# A nanobody against a Bifidobacterium DUF2442 protein

The target is a DUF2442 domain-containing protein from Bifidobacterium, possibly one domain of it. All structures and binding effects described here are computed, not measured.

Target: MWVTDAVALDGSHVALRFSDGHCGVLDMSPYMDDGVFKRLRDPNVFKTARAGVSTVEWDNGTIDVAPETAYAQAVPFGA

Starting nanobody: QVQLQESGGGLVQAGGSLRLSCAASGSLSNLLAMGWYRQAPGKQRELVAAIFSDGGTLYANSVKGRFTISRDNAANTVYLQMNSLKPEDTAVYYCNVLLLTSEGRFRHYWGQGTQVTVSS

Folding the sequences together gives this model.
């Protein structure tokens, strides 16, 4: 299971599409107090969200989320 | 080719209300979300509210409890009821739709924008 497309919706939410074709919204705000994810508080960093090799990434790949975490935590839409 | 027709903006005193409407037409297969963004001078465009194809909603913290998004699915029309308006809500408001292309990619479409001005 991997992320095939990603787009930031605002400064903390990203729409994701997965390899099985479903879509979800991932809220990154719960993670933004931790480590490298603190940099996502900057909207100029957050807007760089994109699908990397297997998951959503920001800042040219320096920040990412494990693909299984993205899949488990994204709230599905568009069934 | 998606066309968005916005209406309902204008000038209102603080504490007042406005209702924005946006009708979408054209190639709307795989519509995932409709919503509203706003941009004040010198600021980045920000999400105000979105409504997803399953009915779920997302609001900016600054508007929660004051703004309500709703959708008429049959007419592909989204509405934003804006109550208790504040001068800081002054901005150009843009209708937005999010589609999934046939290639499996997200794509945003934008309206022309409608000015909302809230006077103190």
């Amino acid at each position: 299971m991997w992320v095939t497309d990603a787009v930031a919706l605002d400064g903390s939410h990203v729409a994701l599409r997965f390899s099985d074709g479903h879509c979800g919204v991932l809220d990154m705000s719960p993670y933004m107090d931790d480590g490298v994810f603190k940099r996502l508080r900057d909207p100029n960093v957050f807007k760089t969200a994109r699908a990397g090799v297997s998951t959503v990434e920001w800042d040219n790949g320096t920040i990412d989320v494990a693909p299984e975490t993205a899949y488990a935590q994204a709230v599905p839409f568009g069934a | 080719q998606v066309q968005l027709q916005e209406s309902g903006g204008g000038l209102v005193q603080a504490g007042g209300s406005l209702r924005l409407s946006c009708a979408a037409s054209g190639s709307l297969s795989n519509l995932l979300a409709m919503g509203w963004y706003r941009q004040a001078p010198g600021k980045q465009r920000e999400l105000v509210a979105a409504i997803f194809s399953d009915g779920g909603t997302l609001y900016a913290n600054s508007v929660k409890g004051r703004f309500t998004i709703s959708r008429d699915n049959a007419a592909n029309t989204v509405y934003l009821q804006m109550n208790s308006l504040k001068p800081e809500d002054t901005a150009v408001y843009y209708c937005n739709v999010l589609l999934l292309t046939s290639e499996g990619r997200f794509r945003h479409y934008w309206g022309q924008g409608t000015q909302v001005t809230v006077s103190s």

Numbering runs sequentially along each chain rather than following an antibody scheme. In the starting design, the binder's CDR3 lies against the target's strands, with Phe106 reaching from Asp5 to Cys23. Binder Leu32 in CDR1 and Phe52 and Asp54 in CDR2 gather around Phe77 in the target's C-terminal loop, while the framework meets target Leu9, Asp10 and Asn44.

Each variant mutates the working design, the best binder so far, and is compared with it.

## CDR2 and CDR3 on the target's strands

What consequence do phenylalanine 52 to methionine and leucine 100 to alanine together have for binding?

Result: Predicted binding becomes much weaker. Binder Phe52 rests on target Leu9, Val25 and Phe77, and binder Leu100 on target Arg17. The variant cannot be placed reliably. Giving up a rigid ring and shortening the leucine could each cost hydrophobic contact.

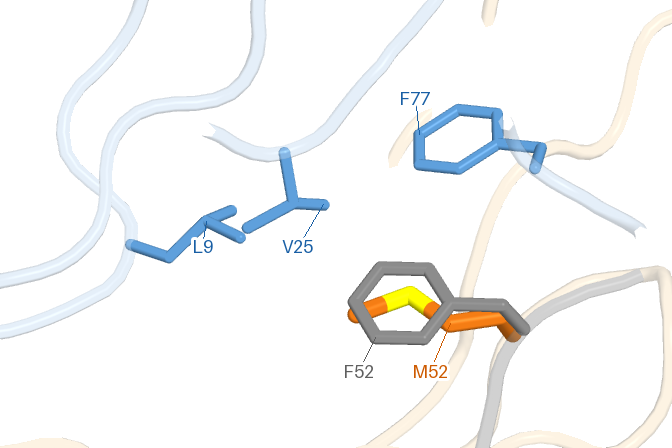
Phenylalanine 52 to methionine near target Leu9, Val25 and Phe77, with the old side chain gray, the new one orange and target residues blue. Dashes in these pictures mark polar contacts in a single prediction; the text goes by what most predictions agree on, which may be fewer bonds.

Would dropping the pair arginine 105 to asparagine and histidine 108 to tyrosine from the panel mean missing a better binder?

Result: No; modelled binding declines sharply. In CDR3, Arg105 lies against target Asp5, while His108 only grazes target Val7, Ala8 and Leu9. No dependable pose emerges. Losing a positive charge beside an aspartate may matter, but the mutations are not separated.

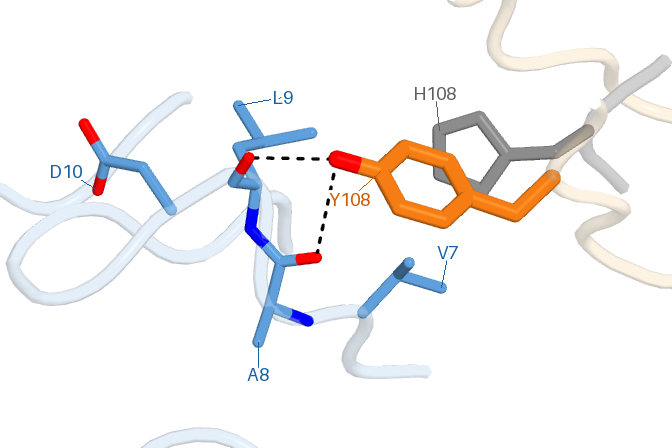
Histidine 108 to tyrosine near target Val7, Ala8, Leu9 and Asp10.

Could arginine 105 to glycine boost affinity?

Result: No, it is predicted to reduce affinity greatly. Glycine scarcely reaches target Asp5, and neighbouring binder Phe106 loses its backbone hydrogen bond to that residue. The arginine probably helps hold this stretch of CDR3 in place.

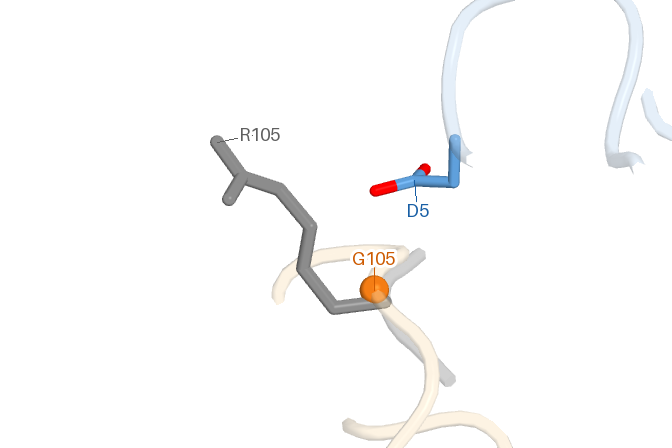
Arginine 105 to glycine beside target Asp5.

## CDR1 and its surroundings

How does alanine 33 to leucine affect binding?

Result: Predicted binding is essentially unchanged. Neither residue makes lasting contact with the target from this CDR1 position, so the extra bulk seems tolerated but unused. The working design keeps alanine.

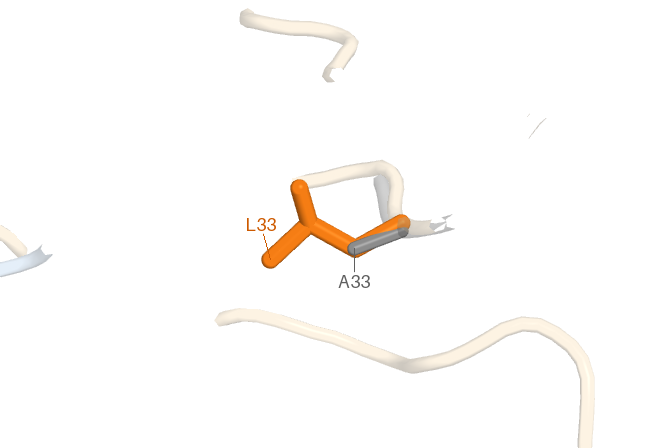
Alanine 33 to leucine, with no target residue close enough to draw.

Would leaving out alanine 33 to methionine mean missing a better binder?

Result: Yes; it is predicted to bind better and becomes the working design. Met33 packs against target Leu9. Its long, flexible side chain apparently reaches a hydrophobic partner that alanine and branched leucine miss.

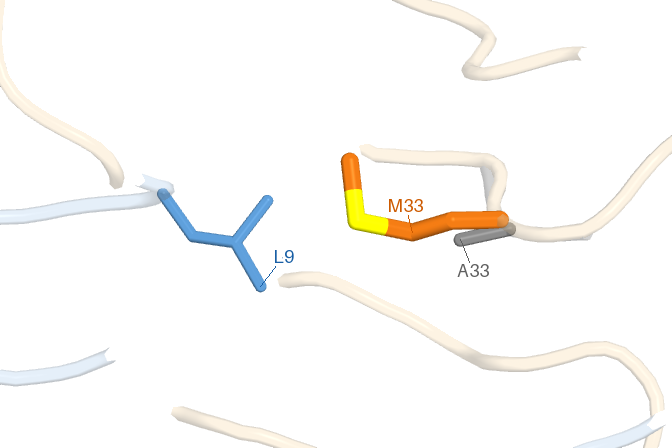
Alanine 33 to methionine beside target Leu9.

Could leucine 32 to isoleucine with glycine 104 to arginine raise affinity?

Result: No, the pair is expected to lower it. Ile32 keeps the leucine's contact with target Phe77, and binder Leu98 gains one with target Val7. In CDR3, however, Gly104's backbone hydrogen bond to target Arg17 gives way to an arginine pressed against that like charge. Repulsion is a plausible cause, though neither mutation is tested alone.

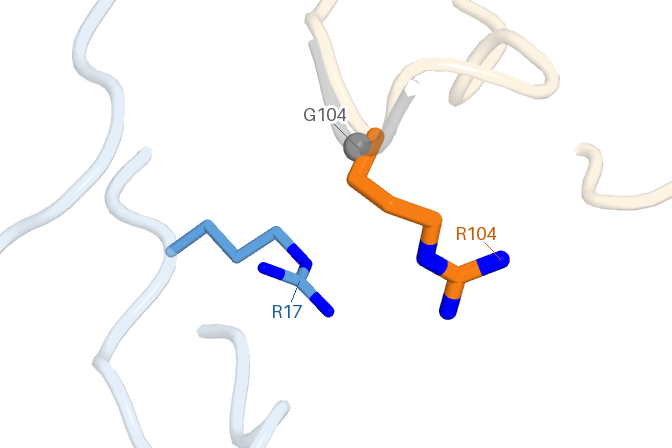
Glycine 104 to arginine beside target Arg17.

## Around the target's sheet

What do phenylalanine 52 to proline and phenylalanine 106 to tryptophan do to binding?

Result: Computed binding becomes far weaker, with no trustworthy pose. Binder Phe106 normally fits among target Asp5, Ala6, Val7, Ala15, Leu16, Arg17 and Cys23. Tryptophan may be too large there, or proline may distort CDR2 while removing its aromatic contact.

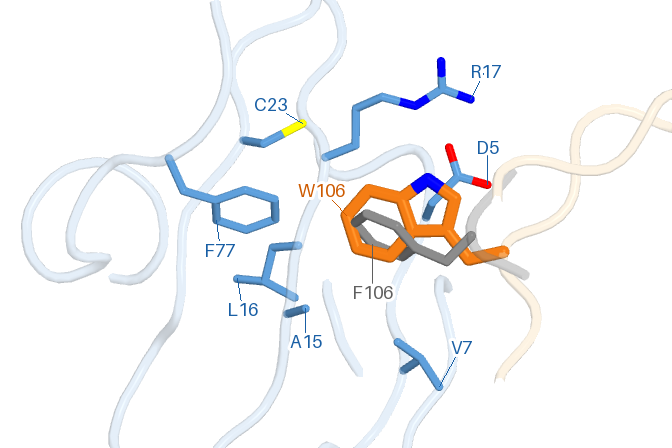
Phenylalanine 106 to tryptophan among target Asp5, Val7, Ala15, Leu16, Arg17, Cys23 and Phe77.

Would skipping leucine 58 to valine mean overlooking a better binder?

Result: No; predicted binding falls steeply. Leu58 in CDR2 leans on target His13, whereas valine only brushes His13 and Asp10. The shorter side chain seems to lack the necessary reach.

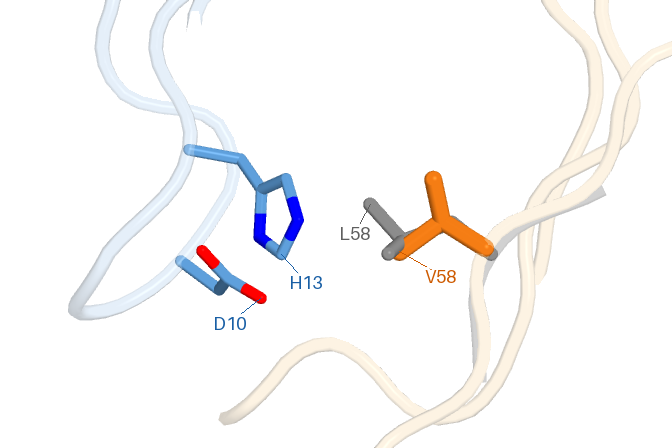
Leucine 58 to valine near target Asp10 and His13.

Could leucine 100 to tyrosine strengthen binding?

Result: No, modelled binding weakens. The pose shifts, and Tyr100 trades target Arg17 for Pro43, Asn44 and Lys47, hydrogen bonding to the first two. The binder loses Ser53's hydrogen bond to target Gly78, Asp54's packing against target Phe77 and Gly104's hydrogen bond to target Arg17. The large ring's new contacts apparently fail to repay those losses.

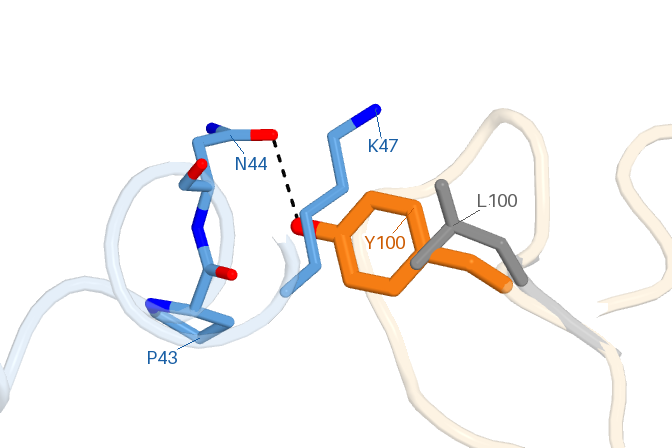
Leucine 100 to tyrosine near target Pro43, Asn44 and Lys47, with the old binder laid onto the new pose.

What consequence does leucine 98 to lysine have?

Result: Predicted binding becomes much weaker, and the pose is uncertain. Leu98 in CDR3 only skims target Val7, Leu9 and Ala15, but these neighbours are all nonpolar. A charge is probably costly in such surroundings.

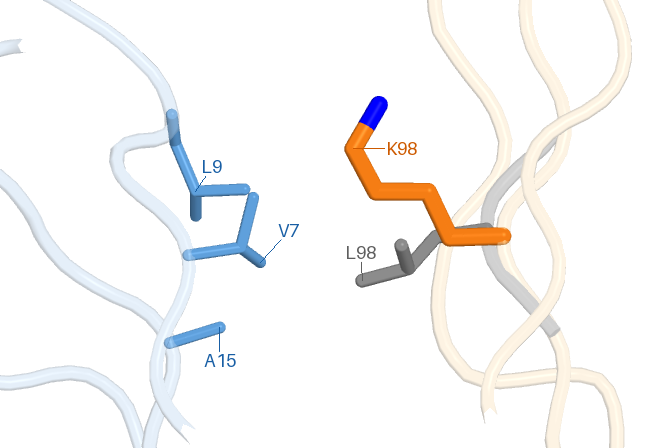
Leucine 98 to lysine near target Val7, Leu9 and Ala15, with the variant laid onto the earlier design's pose.

Would omitting arginine 105 to isoleucine mean missing a better binder?

Result: No; computed binding drops sharply. In the working design, Arg105 forms a salt bridge with target Asp5 and a hydrogen bond to the backbone of target Thr4. Isoleucine can make neither and hardly meets Asp5. Together with the other replacements here, this suggests that length and positive charge matter.

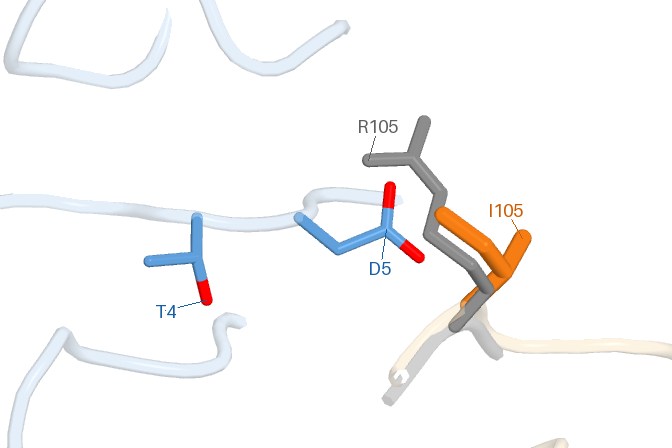
Arginine 105 to isoleucine near target Thr4 and Asp5.

Could aspartate 54 to asparagine with phenylalanine 106 to proline boost affinity?

Result: No, predicted affinity is greatly reduced, and no convincing pose is found. Binder Asp54 ordinarily touches target Phe77. Proline at 106 lacks both the ring that spans the target's strands and a backbone NH for hydrogen bonding. It is the likelier culprit, though the pair cannot establish that.

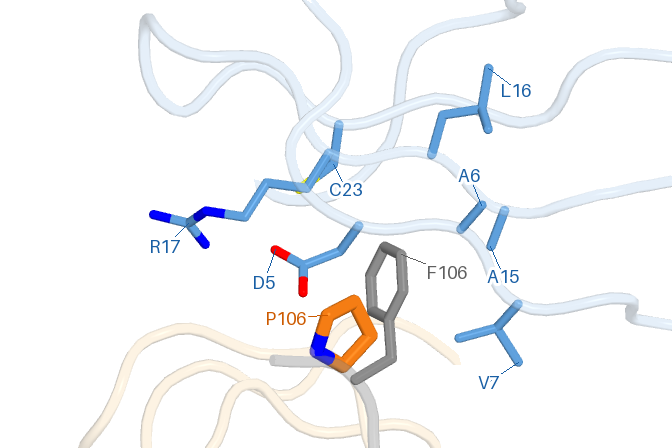
Phenylalanine 106 to proline among target Asp5, Ala6, Val7, Ala15, Leu16, Arg17 and Cys23.

## CDR2 and the target's C-terminal loop

How do glycine 56 to arginine and leucine 100 to valine affect binding?

Result: Predicted binding becomes stronger, and both mutations enter the working design. Gly56 has no lasting contact, but Arg56 lies along target Val75 and hydrogen bonds to the backbone of target Pro76. Val100 still meets target Arg17, and binder Leu32 now also reaches target Cys23. Arginine's reach or a snugger fit with valine could each contribute.

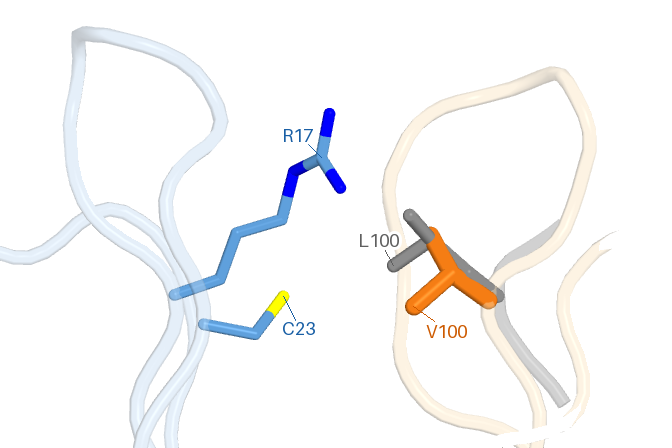
Leucine 100 to valine near target Arg17 and Cys23.

Would passing over aspartate 54 to glycine mean missing a better binder?

Result: Yes; modelled binding improves, and the mutation is carried forward. Gly54 gives up side-chain packing against target Phe77 but keeps the backbone hydrogen bond to it. Binder Arg56 gains contact with target Ala79, and binder Leu98 with Phe77. Removing the side chain may let the two loops settle closer.

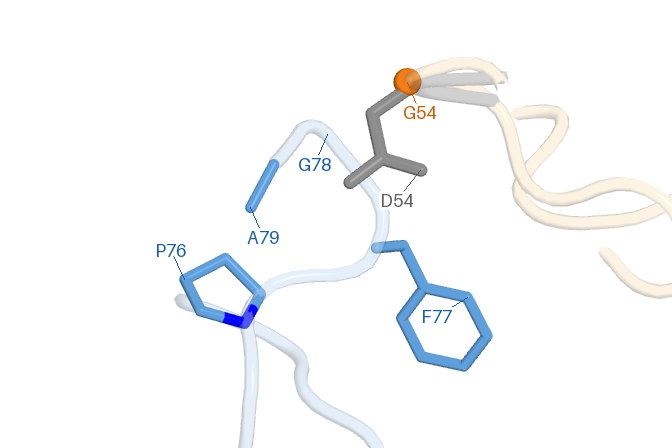
Aspartate 54 to glycine near target Pro76, Phe77, Gly78 and Ala79.

Could methionine 33 to glutamate with leucine 58 to glutamate raise affinity?

Result: No, affinity is predicted to fall greatly, with no reliable pose. Charges replace the side chains that rest on target Leu9 and His13, respectively. Lost hydrophobic contact or repulsion from nearby target Asp10 could be responsible.

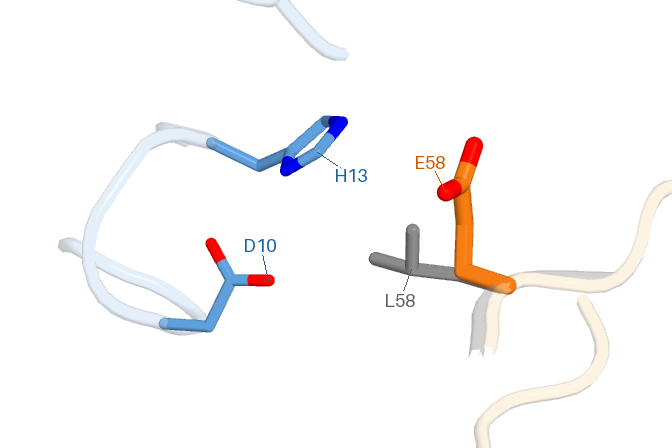
Leucine 58 to glutamate near target Asp10 and His13, with the variant laid onto the earlier design's pose.

What does glycine 54 to asparagine do to binding?

Result: Computed binding becomes weaker. Asn54 packs against target Phe77 and hydrogen bonds to the backbone of target Pro76. However, the hydrogen bonds from binder positions 53 and 54 to Phe77's backbone disappear, as do the contacts that Arg56 and Leu98 gained with glycine. Like aspartate, asparagine seems to obstruct the closer fit.

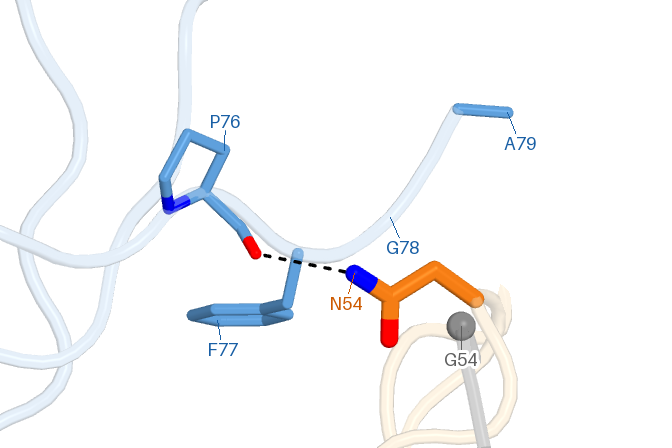
Glycine 54 to asparagine near target Pro76, Phe77, Gly78 and Ala79.

## What the target wants

The best design carries alanine 33 to methionine, aspartate 54 to glycine, glycine 56 to arginine and leucine 100 to valine. It is predicted to bind far better than the start, with a confidently modelled interface.

Best design: QVQLQESGGGLVQAGGSLRLSCAASGSLSNLLMMGWYRQAPGKQRELVAAIFSGGRTLYANSVKGRFTISRDNAANTVYLQMNSLKPEDTAVYYCNVLLVTSEGRFRHYWGQGTQVTVSS

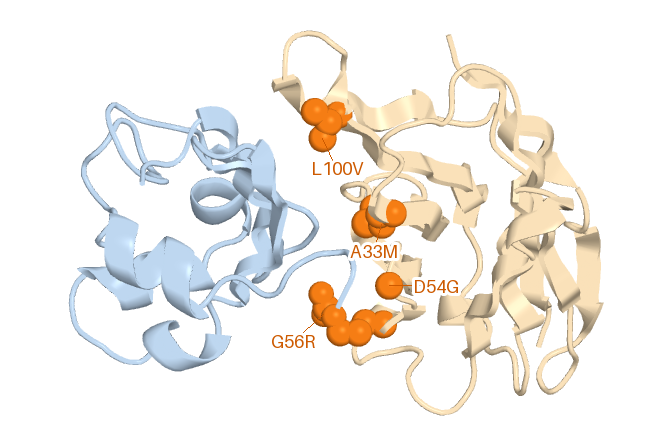
The final complex, with the target pale blue, the binder pale orange and side chains that differ from the start as orange spheres.

On the target's strands, the predictions favor a long, positive Arg105 against target Asp5 and nonpolar side chains with enough reach: Met33 for target Leu9 and Leu58 for target His13. Beside target Arg17, they favor Gly104 and a modest aliphatic residue at binder position 100. Binder Phe52 and Phe106 make broad contacts and appear worth keeping, although each is only mutated in pairs.

At the target's C-terminal loop, the predictions favor surrounding Phe77 with binder Leu32, Phe52 and Leu98, while Ser53 and a compact Gly54 hydrogen bond to its backbone. Binder Arg56, introduced together with Val100, extends that contact from target Val75 to Ala79.

The predictions disfavor replacing Arg105, shortening Leu58, and placing lysine at 98, tyrosine at 100 or aspartate or asparagine at 54. Paired mutations also caution against a positive charge at 104, glutamates at 33 and 58, and proline in place of either phenylalanine.